# Side-chain swaps in a minibinder against a DUF4440 protein

A surface that mixes greasy, polar and charged groups poses a problem: a binder must cover the hydrocarbon without leaving polar atoms cut off from both water and partners. This site, on a DUF4440 domain-containing protein from Enterobacteriaceae, sets methionine, valine and leucine among serine, histidine, lysine and arginine.

Target sequence: MNADVLALLTLETQRQQALVAGDSVRLAALLADDLVHIHSTGMVQGKAGFLEHVVKMGGFVAIERPTPDIRLLGDIALISGETRNVVRSLHDGAERVRHGFSTLVLRRSPQGWQIILSQMTPFAA

Starting binder sequence: DIKEKQAKKVLELMKKFLSDDSEYFVFEKEEGGKKYLVFQYENDNYFFFTFYDLKSKKLYMYVAD

The 65-residue binder meets the target mainly through four strands. Each variant is built on, and compared with, the best design so far, called the baseline. All structures and binding outcomes here are computed rather than measured.

## F47Y

In the model, F47Y renders the binder less sticky toward the target. The binder's F47, on strand 3, lies against target V87, S89, R96 and R98. An added hydroxyl may be hard to accommodate there, though the variant has no reliable pose to check.

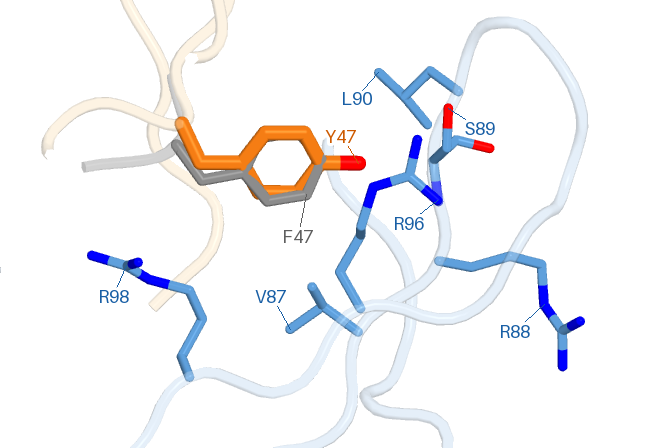
F47Y near target V87, S89, R96 and R98, with the old side chain gray, the new one orange and target residues blue. Here and below, any dashes link polar atoms that lie close in one sampled model; the text follows the consensus of the predictions, so the two can differ.

## Y46E + D65Y

According to the prediction, Y46E + D65Y makes the binder worse at holding the target. Binder Y46, on strand 3, only grazes target T41 and R98, while the terminal D65 hydrogen-bonds to target H39 and S40. Losing those bonds could hurt, but the new pose is uncertain and neither swap is isolated.

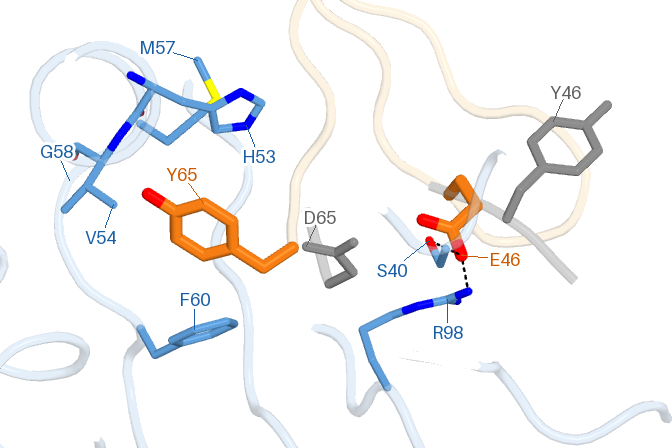
Y46E + D65Y with target S40, H53, M57, F60 and R98.

## Q40S

With Q40S, the binder is expected to bind far less avidly. From strand 2, binder Q40 hydrogen-bonds to target S89 and the backbone of L90 and H91. Serine is probably too short to reach them, although the variant cannot be placed confidently.

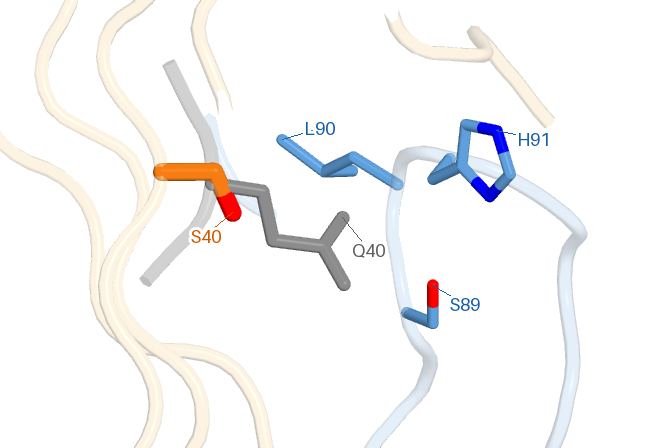
Q40S, laid onto the baseline pose, beside target S89, L90 and H91.

## E31L

With E31L included, the binder is predicted to outbind the baseline. Binder E31, on strand 1, forms a salt bridge with target K56. Leucine gives up the charge pairing but keeps the packing, perhaps suiting the lysine's hydrocarbon stem. This variant becomes the baseline.

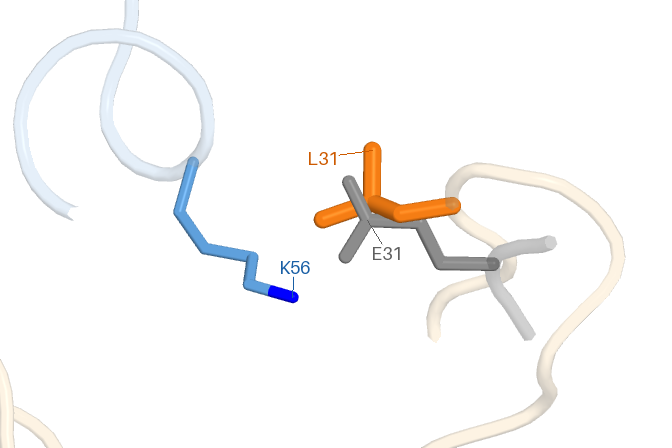
E31L beside target K56.

## Q40T + E42Y

The computed call on Q40T + E42Y is strongly unfavorable. Both swaps alter polar contacts on strand 2: binder Q40's hydrogen bonds and binder E42's salt bridge to target R96. Threonine is shorter and tyrosine uncharged, so either could be responsible, and no dependable pose emerges.

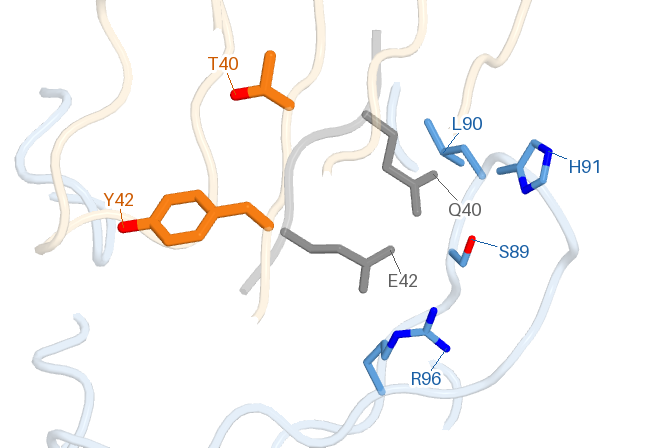
Q40T + E42Y, overlaid on the baseline pose, with target S89, L90, H91 and R96.

## F25S + M61S

According to the prediction, the F25S + M61S variant binds far worse than the baseline. Binder F25 (strand 1) rests on target H91, and binder M61 (strand 4) on target M43. Two small polar serines plausibly forfeit that packing, but the pose is unresolved and the blame cannot be divided.

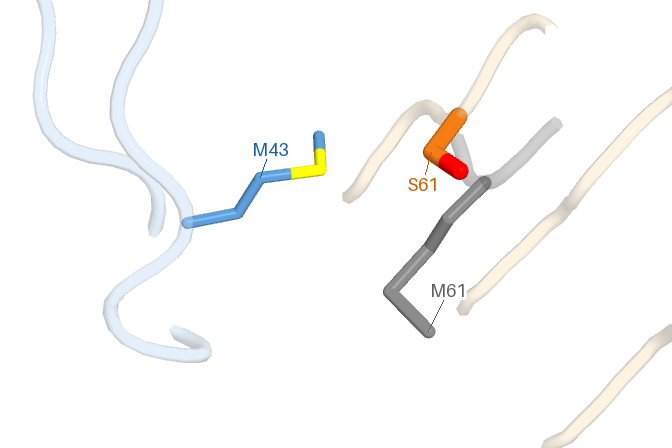
M61S, laid onto the baseline pose, beside target M43.

## Y62L

In the model, Y62L renders the binder much less sticky. Binder Y62, on strand 4, covers the target's helical E52, H53, K56 and M57 and hydrogen-bonds to E52. Leucine has neither the broad ring nor the hydroxyl, a likely explanation even though its placement is uncertain.

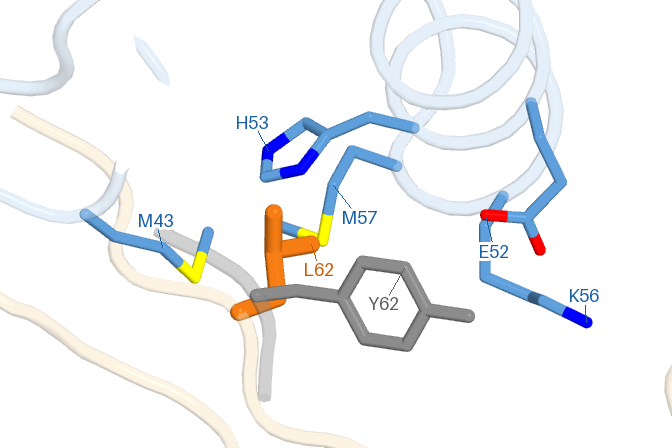
Y62L, overlaid on the baseline pose, with target E52, H53, K56 and M57.

## F51R

F51R is predicted to make the binder far worse at holding the target. Binder F51, on strand 3, touches target K56 and L90. No trustworthy pose results, but arginine would presumably bring positive charge next to a lysine while covering the leucine poorly.

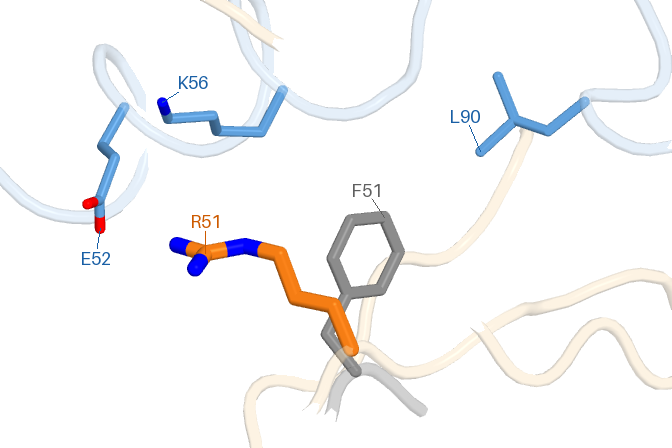
F51R with target E52, K56 and L90.

## E42Y

With E42Y alone, the binder is expected to bind far less avidly. The pose is again uncertain, but tyrosine cannot replace the salt bridge to target R96, which suggests that this charge pair matters. This swap could account for the Q40T + E42Y result, leaving threonine's own effect unknown.

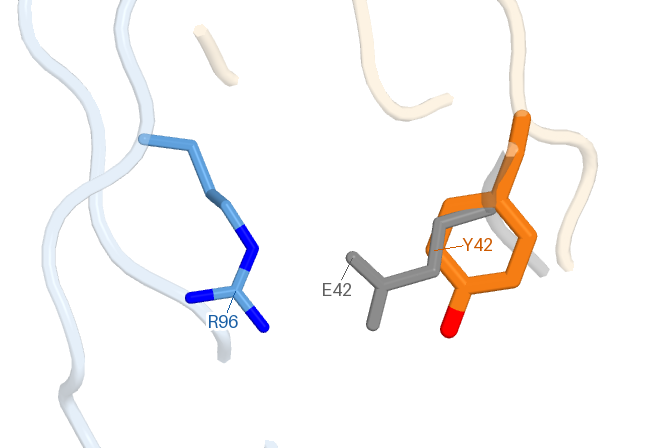
E42Y, laid onto the baseline pose, beside target R96.

## F25H + Q40E + D44P

Carrying F25H + Q40E + D44P, the binder is predicted to outbind the baseline. Binder H25 and E40 keep their predecessors' contacts, and each adds a hydrogen bond to target H91. Binder P44, in a loop, only skims the target, as aspartate does. Better pairing with the histidine may help, as may a stiffer loop, but no swap is isolated. All three carry forward.

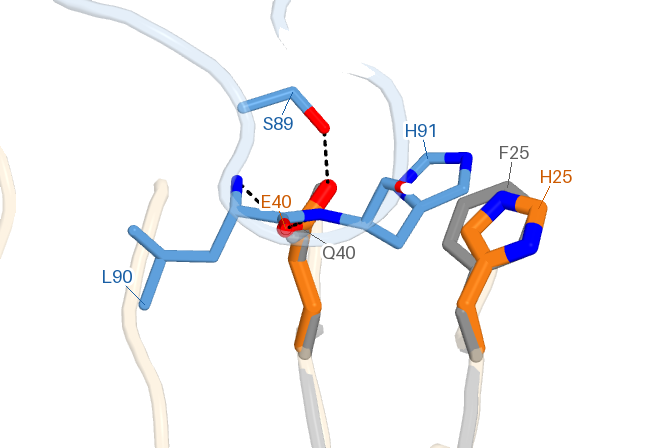
F25H + Q40E with target S89, L90 and H91.

## K16G + H25F + F49Y

The computed call on K16G + H25F + F49Y is roughly neutral. Binder Y49, on strand 3, still lies against target M57 and L90 and adds a hydrogen bond to the L90 backbone. Meanwhile binder positions 25 and 40 lose their bonds to the side chain of target H91, and helical position 16 makes no steady contact either way. Gains and losses may cancel, and the baseline stays.

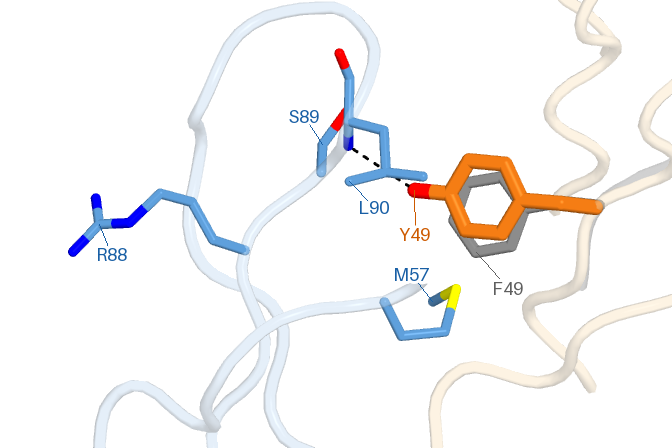
F49Y with target M57, R88, S89 and L90.

## L31E + N45L

According to the prediction, the L31E + N45L variant binds better than the baseline. Binder E31 restores the salt bridge to target K56. In the binder's loop, L45 trades backbone-mediated hydrogen bonds with target R98 and A125 for packing against P122 and A124. Elsewhere, binder E42 gains a salt bridge to target R98, while binder Y62 loses its bond to target E52.

Because E31L is favorable alone, N45L is the likelier contributor, though it is not tested separately. Both swaps enter the baseline.

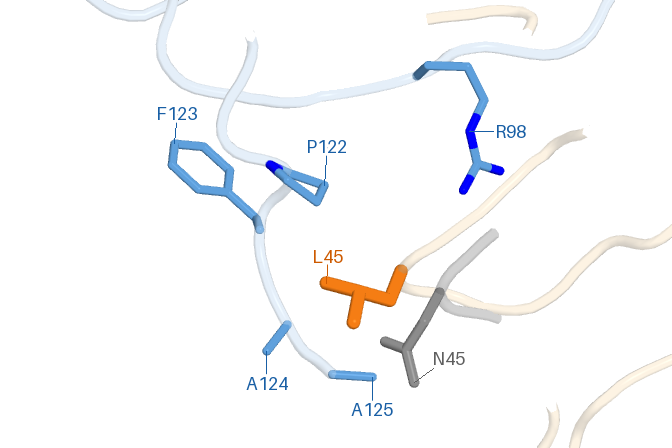
N45L with target R98, P122, F123, A124 and A125.

## F27A

In the model, F27A renders the binder less sticky. Binder F27, on strand 1, leans on target L90 and H91, whereas alanine makes no lasting contact. A methyl group appears too small to cover this loop.

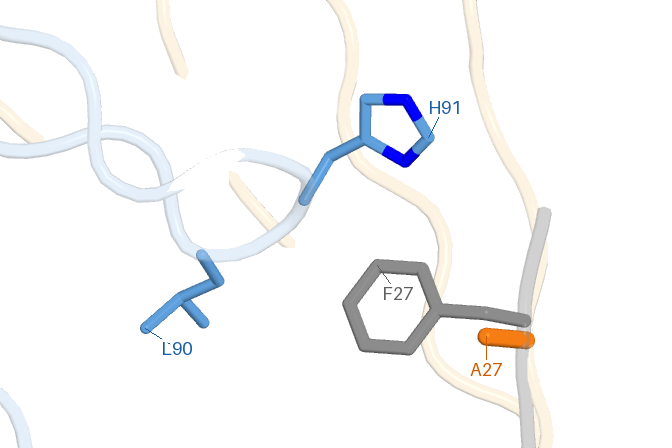
F27A beside target L90 and H91.

## E40S

E40S is predicted to make the binder worse at holding the target. Binder E40's hydrogen bonds to target S89, L90 and H91 vanish, and serine merely brushes H91. Together with Q40S, this suggests that the position needs reach as well as polarity.

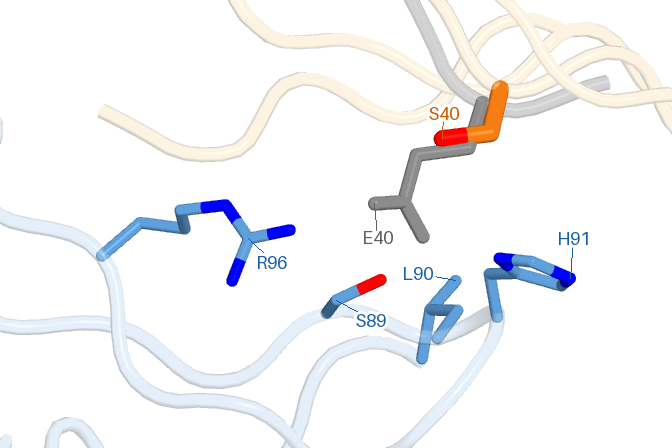
E40S with target S89, L90, H91 and R96.

## L45V

With L45V, the binder is expected to bind less avidly. Valine still touches target P122 and A124, and a backbone hydrogen bond to target R98 shifts from binder P44 to V45. These contacts do not clearly explain the loss, although the longer leucine may fit more snugly.

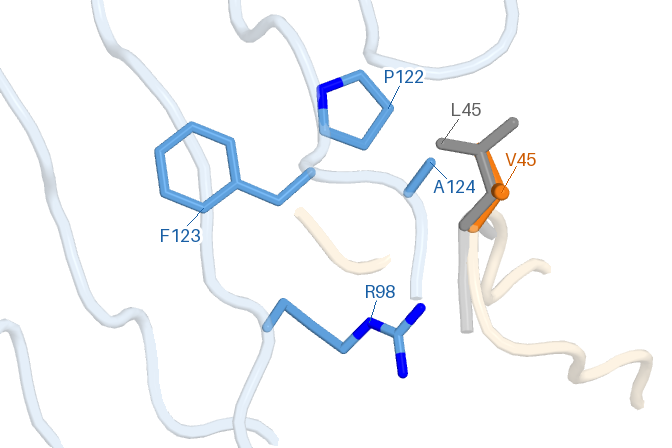
L45V with target R98, P122, F123 and A124.

## F47V + D65L

The computed call on F47V + D65L is unfavorable. Binder V47 keeps target V87 and R96 but loses R88, S89 and R98. Binder L65 gives up hydrogen bonds with target S40 and N85 and settles around H53, M57 and F60 instead. The new packing apparently fails to repay the losses, but either swap could be responsible.

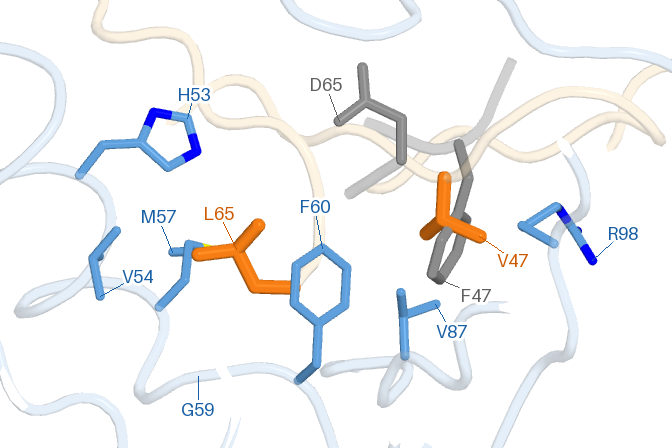
F47V + D65L, with the old binder laid onto the new pose, near target H53, M57, F60, V87 and R98.

## M14I

According to the prediction, the M14I variant binds better than the baseline. Neither side chain, in the binder's helix, steadily touches the target, so direct contacts offer no explanation. Binder L45 gains contact with target F123, and binder H25 regains an intermittent hydrogen bond to target H91, perhaps through a shift in internal packing. The swap is kept.

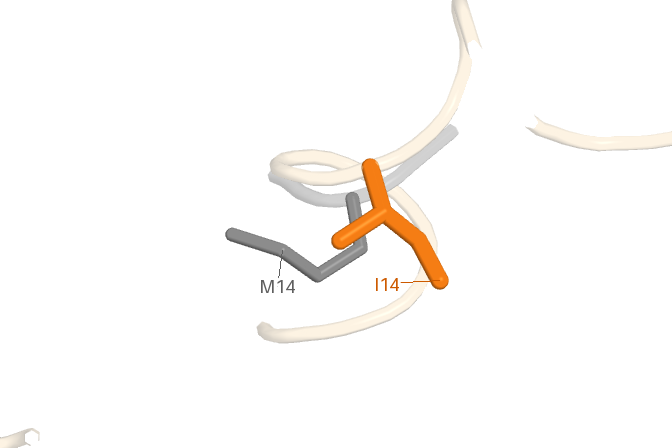
M14I, with no target residue close enough to draw.

## What the predictions favor

The best design overall carries M14I + F25H + Q40E + D44P + N45L, with position 31 back at glutamate. It is predicted to bind far better than the start, with a confidently modelled interface.

Final binder sequence: DIKEKQAKKVLELIKKFLSDDSEYHVFEKEEGGKKYLVFEYENPLYFFFTFYDLKSKKLYMYVAD

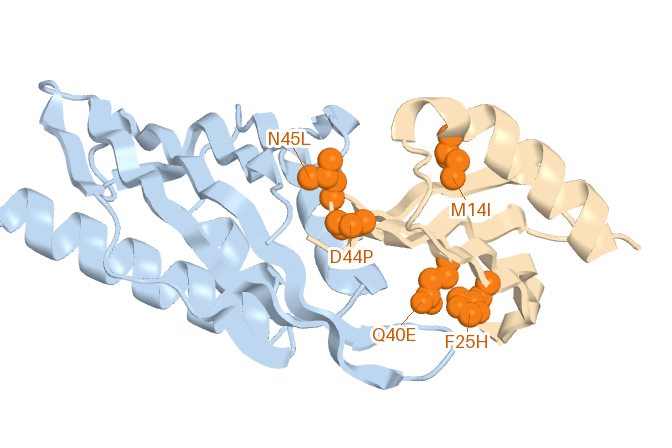
The final complex, with the target pale blue, the binder pale orange and side chains that differ from the start as orange spheres.

The predictions favor a broad aromatic face on the binder: F27, F49 and F51 around target L90, F47 against target V87 and the nearby arginines, and Y62 on the target's helix. Leucine at binder position 45 suits the target's P122 to A124 stretch better than valine.

Among polar binder residues, they favor a long hydrogen-bonding glutamate or glutamine at 40 and a glutamate at 42 facing target R96. Keeping a ring at 25, methionine at 61 and aspartate at 65 looks prudent, though that evidence comes only from combined swaps. Position 31 accepts leucine or glutamate, and isoleucine at 14 seems to help indirectly.

The changes to avoid in the binder, by these predictions, are shrinking the side chains at 27, 40, 45 or 62, adding a hydroxyl at 47, replacing the acid at 42 with tyrosine, and putting arginine at 51 beside target K56.